# Designing a nanobody against a bacterial DUF4258 domain-containing protein

Target sequence: MISTKEVREAIEYGKIIKDYPDDKYGPSCLIYGKTTHGRPIHIHCSYPTRPLIKIITVYEPDPALWINFEIRR

Starting nanobody, numbered sequentially along the chain: QVQLQESGGGLVQAGGSLRLSCAASGSTISTYIVGWYRQAPGKQRELVAVIFIGLTFYADSVKGRFTISRDNAKNTVYLQMDSLRPEDTAVYYCNARNMRDPSLNYWGQGTQVTVSS

A model of the two together, with the target as the first chain:
């Protein structure tokens, strides 16, 4: 549904909007970015201090849950 | 104030290899998103590779041939370029951008890579 190209675009021009230092997956963050066609994408990824960083999930943010795709209601 | 200095460019025969370095001074860029971009004469600048902590992405045209990596102890990001082709000829630029503060966005001056047949 969300392509690898879209994920790259969202990361390339995106920003971290939330940190989850105590996430069950280890420390993680939420990245918000838009594709070149304006599609808003959230990327939840871990950034542990040592092994592989992982993309946990990628989704299009629900505007009912997010103000301007950045601030949780 | 971050200053980025690219190095490692030069002339190489097709099929050869080069390793580009992007050394940062002024502040640590270990948590920045760092990218290599290239611009050939008469063309738009294009993304080559990006690294954010341990996540890496590559343009389709270089996937499998180029490798981006990071050495945080040296505050340096590398682009290993193997199996070079004449179409890889360009000026290569390093970009470092803070994922939490968009005003912290820095470019190097570029390094020329020329691949002869």
């Amino acid at each position: 549904m969300i392509s690898t190209k879209e994920v790259r675009e969202a990361i390339e021009y995106g920003k971290i909007i939330k940190d989850y230092p105590d996430d069950k997956y280890g420390p993680s963050c939420l990245i918000y970015g838009k594709t070149t066609h304006g599609r808003p994408i959230h990327i939840h990824c871990s950034y542990p201090t040592r092994p592989l960083i992982k993309i946990i999930t990628v989704y299009e943010p629900d505007p009912a849950l997010w103000i301007n795709f950045e601030i949780r209601r | 104030q971050v200053q980025l200095q690219e190095s490692g460019g030069g002339l190489v025969q097709a099929g050869g290899s080069l390793r580009l370095s992007c050394a940062a001074s002024g502040s640590t860029i270990s948590t920045y998103i760092v990218g290599w971009y290239r611009q050939a004469p008469g063309k738009q600048r294009e993304l080559v590779a990006v690294i954010f902590i341990g996540l890496t992405f590559y343009a389709d045209s270089v996937k499998g041939r180029f490798t981006i990596s990071r050495d945080n102890a040296k505050n340096t990001v590398y682009l290993q370029m193997d199996s070079l082709r004449p179409e890889d000829t360009a000026v290569y630029y390093c970009n470092a951008r803070n994922m939490r503060d968009p005003s912290l966005n820095y470019w190097g001056q570029g390094t020329q890579v020329t691949v002869s047949s």

All structures and binding effects here are computed rather than measured, and they may be mistaken.

## Trial 1: L55I + R100F

Problem: Binder L55 contacts target C45 and I55, while binder R100 lies against target I16 and forms a salt bridge with D19. If L55I + R100F were the only difference, would predicted binding stay the same?

Solution: No, it would decrease. The nanobody docks differently, with its I55 on target I16 and its F100 on target V7, R8, I11 and I55. Losing the salt bridge may permit this shift, though neither mutation is isolated.

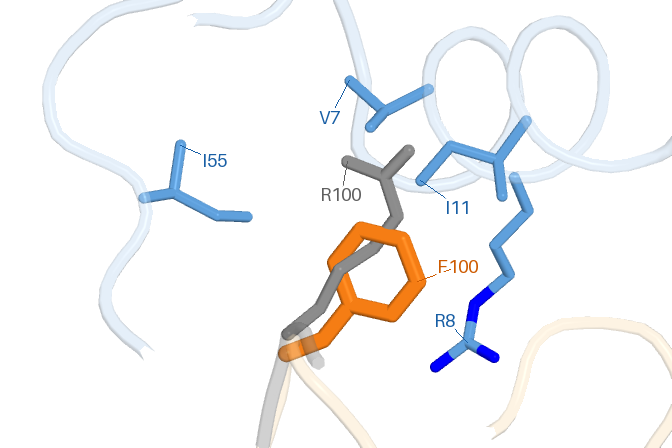
R100F with target V7, R8, I11 and I55, showing the old side chain in gray, the new in orange and target residues in blue. Only one of the repeated predictions is pictured each time, with dashes for its possible hydrogen bonds; the discussion ignores those that don't recur across predictions.

## Trial 2: G54A + F57N

Problem: Binder G54 has no stable contact, and F57 covers target V7, R8 and I11. What does G54A + F57N do to the predicted strength of the complex?

Solution: It weakens it greatly, and no reliable pose emerges. Small, polar asparagine is probably a poor substitute for a ring lying on a largely nonpolar helix face, although G54A may contribute.

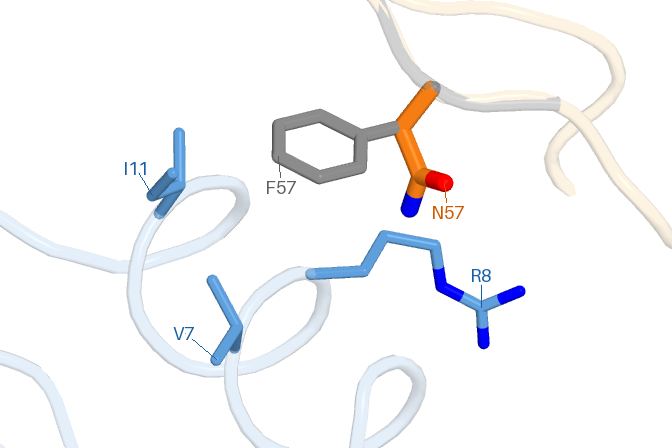
F57N overlaid on the earlier pose, with target V7, R8 and I11.

## Trial 3: I53L + F57S

Problem: Binder I53 touches target Y47, and binder F57 rests on the target helix. Does I53L + F57S represent an improvement in predicted binding?

Solution: No, a regression. The docking becomes uncertain, plausibly because serine cannot replace the ring's broad contact.

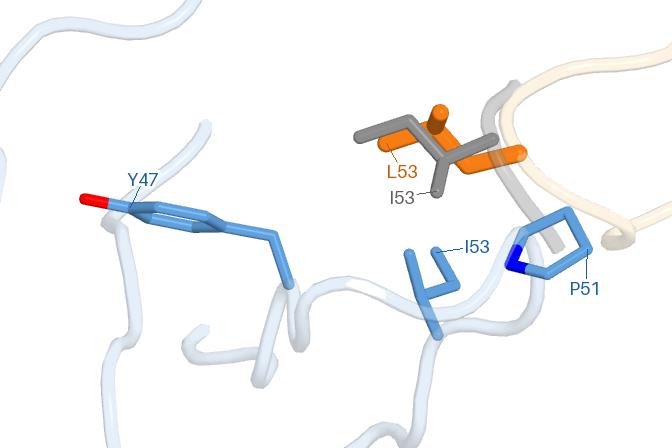
Binder I53L with target Y47, P51 and I53.

## Trial 4: Y58S + R100L

Problem: Binder Y58 grazes target R8, and binder R100 engages target I16 and D19. Is Y58S + R100L enhancing, neutral or detrimental for modelled affinity?

Solution: Detrimental. The pose changes, S58 makes no lasting contact, and L100 lands on target V7 and R8. As in trial 1, a hydrophobic residue at binder position 100 ends up on the helix.

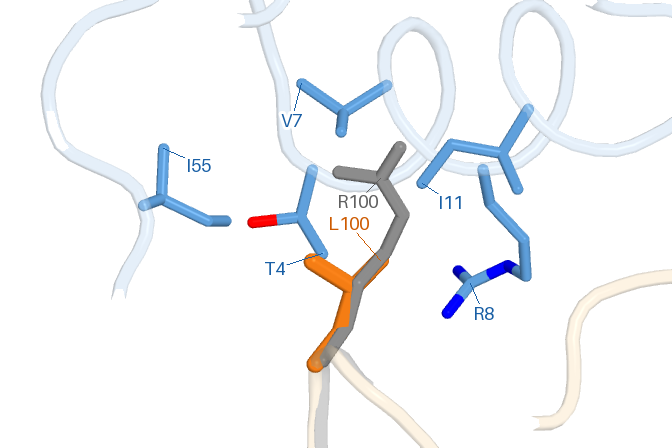
R100L with target T4, V7, R8, I11 and I55.

## Trial 5: I33Y + F57L

Problem: Binder I33 in CDR1 meets target I11 and E12, on the helix that binder F57 also covers. Does I33Y + F57L do anything to predicted binding?

Solution: Yes, it weakens it, leaving no dependable pose. Tyrosine may crowd the helix, leucine may cover too little of it, or both.

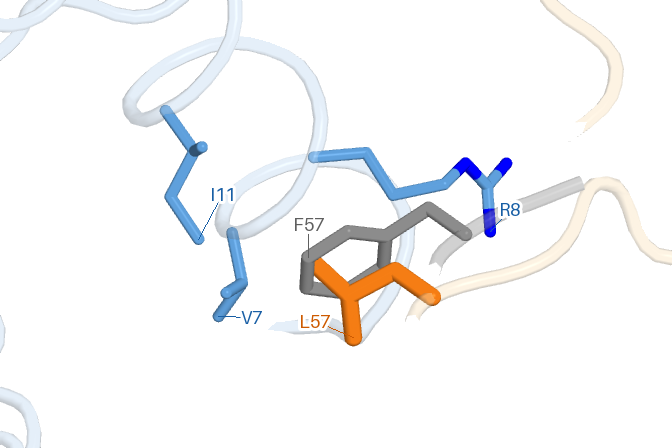
F57L with target V7, R8 and I11.

## Trial 6: R100W

Problem: Binder R100, in CDR3, touches target I16 and pairs with D19. With R100W as the only mutation, would predicted binding remain the same?

Solution: No, it would fall. The nanobody reorients, putting W100 against target T4, V7 and I55. This single mutation suggests that arginine helps set the orientation of the starting design, which remains the current lead.

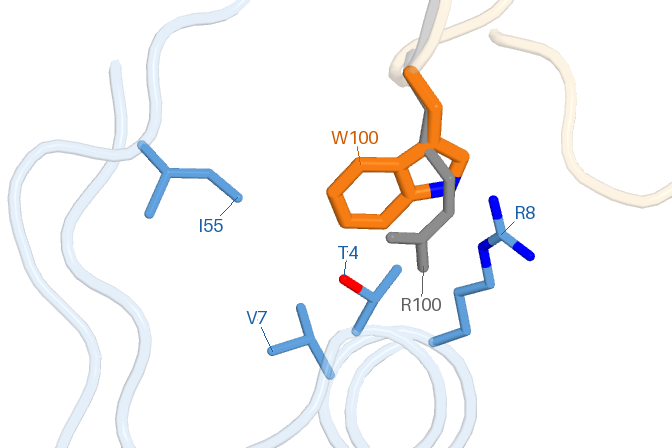
R100W with target T4, V7, R8 and I55.

## Trial 7: V50L + G54Y

Problem: Neither V50 nor G54, both in the binder's CDR2, touches the target consistently. What does V50L + G54Y do to the modelled strength of the complex?

Solution: It strengthens it, and both mutations enter the current lead. L50 reaches target E12 and Y54 meets target P51, while binder I33 loses target E12 and binder F57 loses target V7. The larger side chains probably fill unused space, but their contributions cannot be separated.

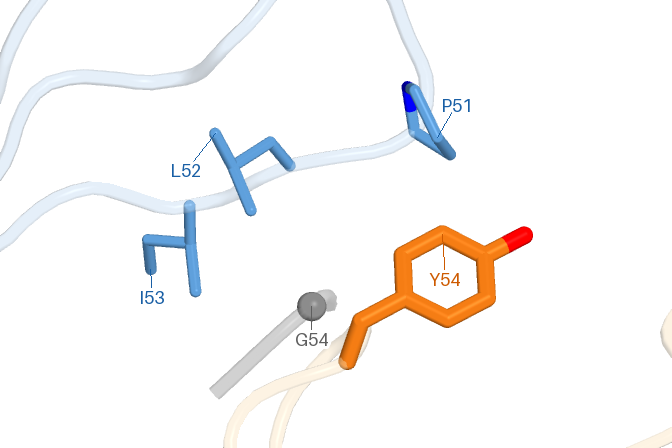
G54Y with target P51, L52 and I53.

## Trial 8: R97Y

Problem: Binder R97 in CDR3 hydrogen-bonds to the backbone of target I11, E12 and G14 and leans on Y13. Is R97Y predicted to improve binding?

Solution: No, it is a large regression, with no trustworthy pose. Arginine can donate several hydrogen bonds to the carbonyls exposed at the end of a helix, an arrangement tyrosine probably cannot reproduce.

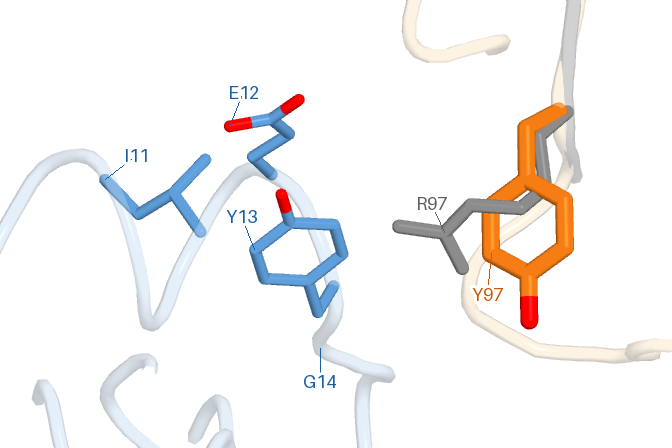
R97Y overlaid on the earlier pose, with target I11, E12, Y13 and G14.

## Trial 9: L50H + R100M

Problem: Binder L50 touches target E12, and binder R100 now hydrogen-bonds to target Y47 as well as engaging I16 and D19. Is the predicted effect of L50H + R100M on affinity enhancing, neutral or detrimental?

Solution: Strongly detrimental. The nanobody cannot be placed with confidence. Polar histidine may fit poorly against the helix, and methionine cannot form the salt bridge, so either could be responsible.

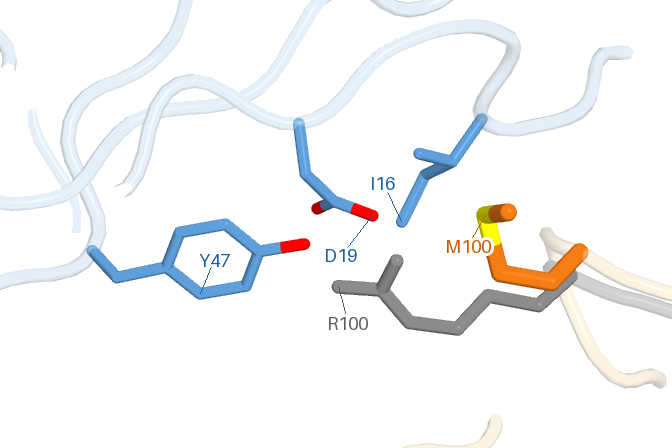
R100M overlaid on the earlier pose, with target I16, D19 and Y47.

## Trial 10: Y54A + R97N

Problem: Binder Y54 rests on target P51, and binder R97 bonds to the end of the target helix. Does Y54A + R97N affect computed binding at all?

Solution: Yes, it weakens it. A54 touches target I53 and binder F57 regains target V7, but N97 only brushes target E12 and Y13. Asparagine seems too short to make the backbone bonds, and losing the tyrosine ring may add to the cost.

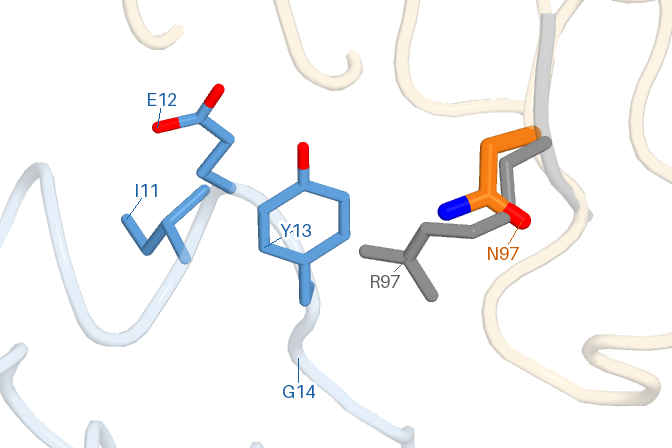
R97N with target I11, E12, Y13 and G14.

## Trial 11: R100W

Problem: Binder R100 contacts target I16, D19 and Y47. If R100W were the only difference from the current lead, which carries V50L + G54Y, would predicted binding remain the same?

Solution: Yes, roughly, so the mutation is not adopted. W100 stays on target I16 and hydrogen-bonds to D19. The contrast with trial 6 suggests that the altered CDR2 now holds the pose without the salt bridge.

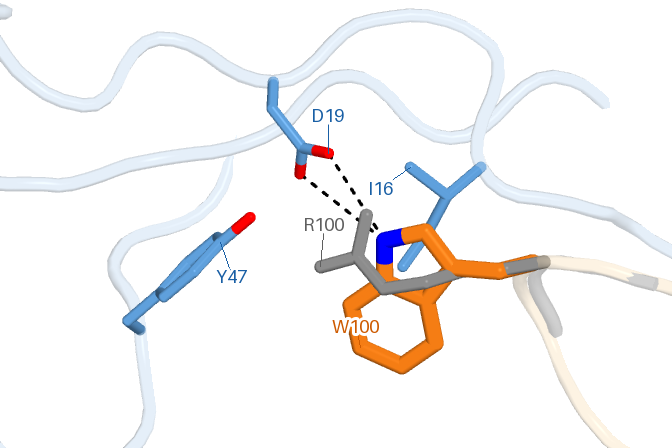
R100W with target I16, D19 and Y47.

## Trial 12: I53L

Problem: In the current lead, binder I53 only grazes the target's own I53. What does I53L do to the predicted strength of the complex?

Solution: It strengthens it and joins the current lead. L53 settles against target Y47 and P48, and binder F57 recovers target V7. Leucine branches farther from the backbone than isoleucine, which may suit this target loop. That points to F57S as the liability in trial 3, although the background differs.

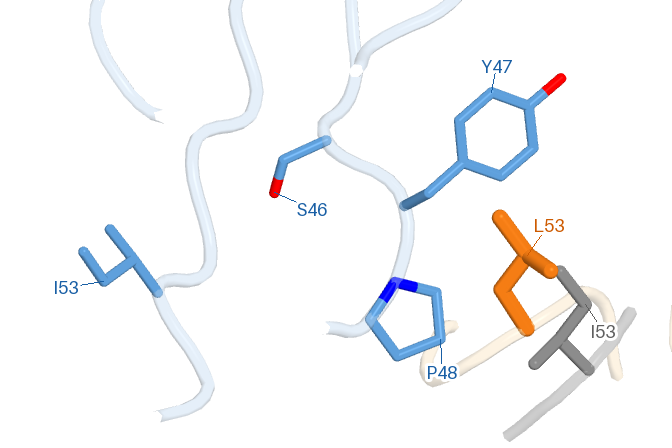
Binder I53L with target S46, Y47, P48 and I53.

## Trial 13: L55F + R100G

Problem: Binder L55 now lies against target I56, while binder R100 still contacts target I16, D19 and Y47. Does L55F + R100G improve modelled binding?

Solution: No, it is a severe regression, and no convincing pose is found. Phenylalanine may be too bulky beside the target strand, while glycine removes the side chain's contacts and may loosen CDR3.

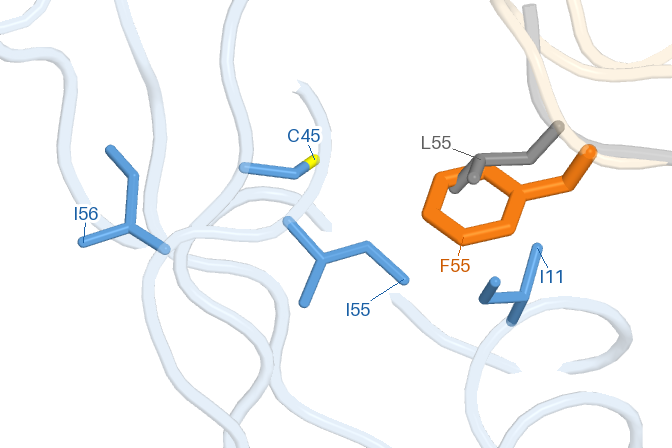
L55F with target I11, C45, I55 and I56.

## Trial 14: F52L + Y58W

Problem: Binder F52 sits on target I11 and I31, and the backbone of binder Y58 hydrogen-bonds to target R8. Is F52L + Y58W enhancing, neutral or detrimental for predicted affinity?

Solution: Highly detrimental. W58 keeps the backbone bond, but L52 only skims target I11, I31 and I53, and binder L53 loses target Y47. Leucine probably underfills this hydrophobic patch, though a cost from Y58W cannot be excluded.

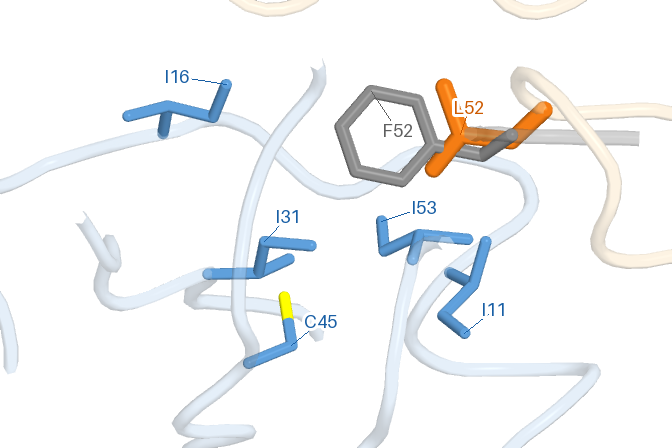
F52L with target I11, I16, I31, C45 and I53.

## Trial 15: I33S + R100W

Problem: Binder I33 contacts target I11, and binder R100 engages target I16, D19 and Y47. Does I33S + R100W do anything to expected binding?

Solution: Yes, it strengthens it, and both mutations pass into the current lead. S33 hardly reaches target I11, and W100 lies across target I16 and D19. Binder L50 gains target R8 and I11, binder F57 gains target T4, and binder M99 loses target G14.

A smaller residue at binder position 33 may let CDR2 settle closer to the helix. R100W alone is about neutral in trial 11, but that design lacks I53L, so the credit here stays with the pair.

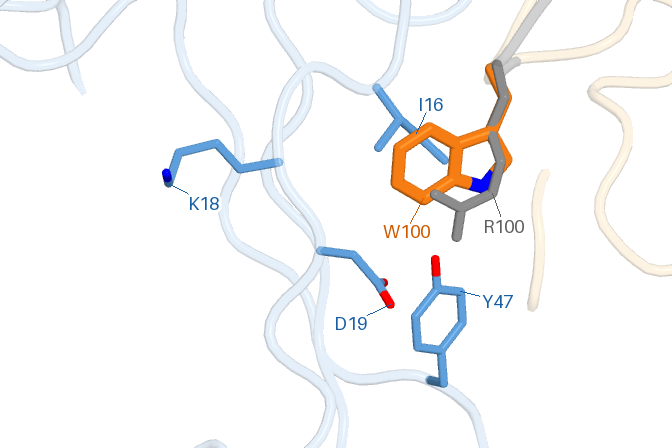
R100W with target I16, K18, D19 and Y47.

## Trial 16: Y54E + F57G

Problem: Binder Y54 now hydrogen-bonds to the backbone and side chain of target S46 and touches P48, K54 and I56. Binder F57 spans target T4, V7, R8 and I11. Would predicted binding be unchanged by Y54E + F57G?

Solution: No, it would drop sharply, leaving the docking unresolved. Removing both rings probably strips away more packing than any attraction between glutamate and target K54 could repay.

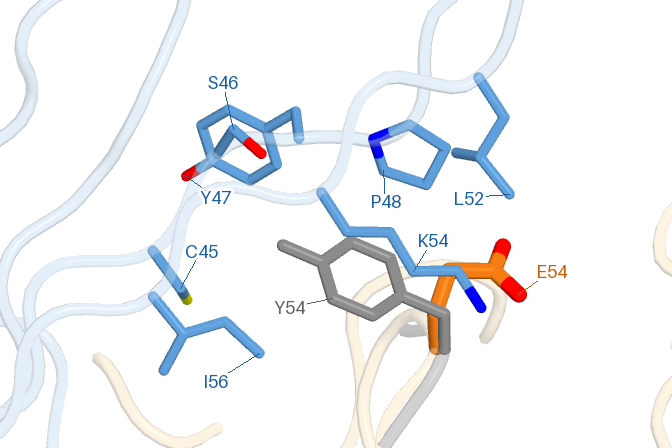
Y54E overlaid on the earlier pose, with target residues including S46, P48, K54 and I56.

## Trial 17: F52I + F57R

Problem: Binder F52 contacts target I11 and I31, and binder F57 covers target T4, V7, R8 and I11. What does F52I + F57R do to the computed strength of the complex?

Solution: It weakens it greatly, with no credible pose. Isoleucine may leave a gap where the ring sits, and arginine would bring positive charge near target R8. Neither explanation is tested separately.

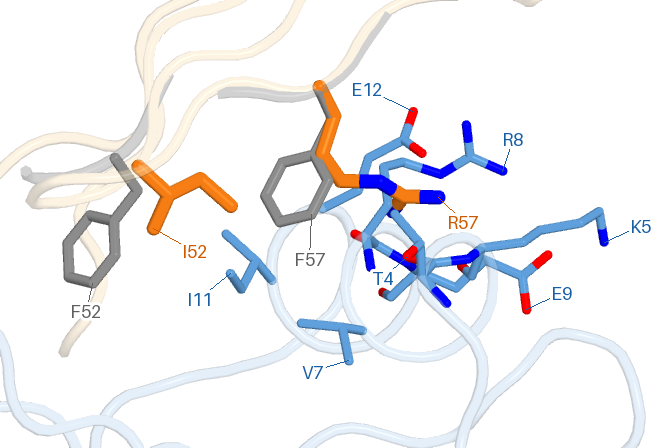
F52I + F57R overlaid on the earlier pose, with target T4, K5, V7, R8, E9, I11 and E12.

## The final design: I33S + V50L + I53L + G54Y + R100W

The best design is the one from trial 15. It has a confidently modelled interface and is predicted to bind far better than the starting nanobody.

Final sequence: QVQLQESGGGLVQAGGSLRLSCAASGSTISTYSVGWYRQAPGKQRELVALIFLYLTFYADSVKGRFTISRDNAKNTVYLQMDSLRPEDTAVYYCNARNMWDPSLNYWGQGTQVTVSS

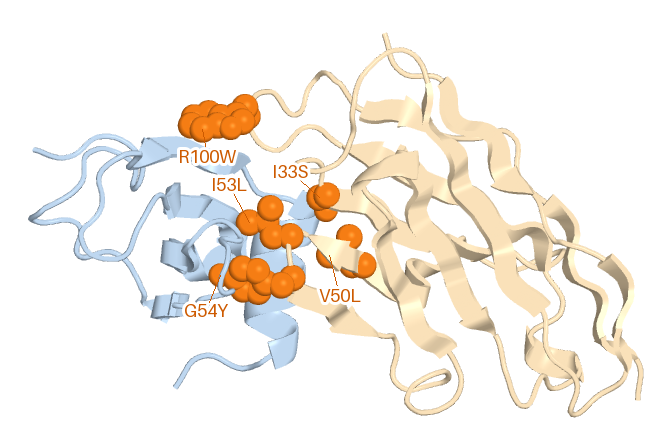
The whole final complex, with the target in pale blue, the binder in pale orange and side chains that differ from the start as orange spheres.

## What this target wants from a binder

The predictions favor hydrophobic cover for the target helix and neighboring I31, supplied by aromatic F52 and F57 and aliphatic L50 on the binder. Against target S46 to P48, they favor binder L53 and Y54, whose ring and hydroxyl allow both packing and hydrogen bonding.

At the helix end, they favor binder R97, a long donor that reaches the backbone of target E12 and G14. Binder Y37 hydrogen-bonds to target E12, and binder M99 pairs backbone to backbone with target I16, though neither is varied. Once CDR2 is built up, a small S33 together with W100 also helps.

The predictions argue against replacing binder R97, or giving up R100 before CDR2 is reinforced. Every variant lacking binder F52 or F57 also fares worse, so both rings are best kept, although each such variant carries a second mutation.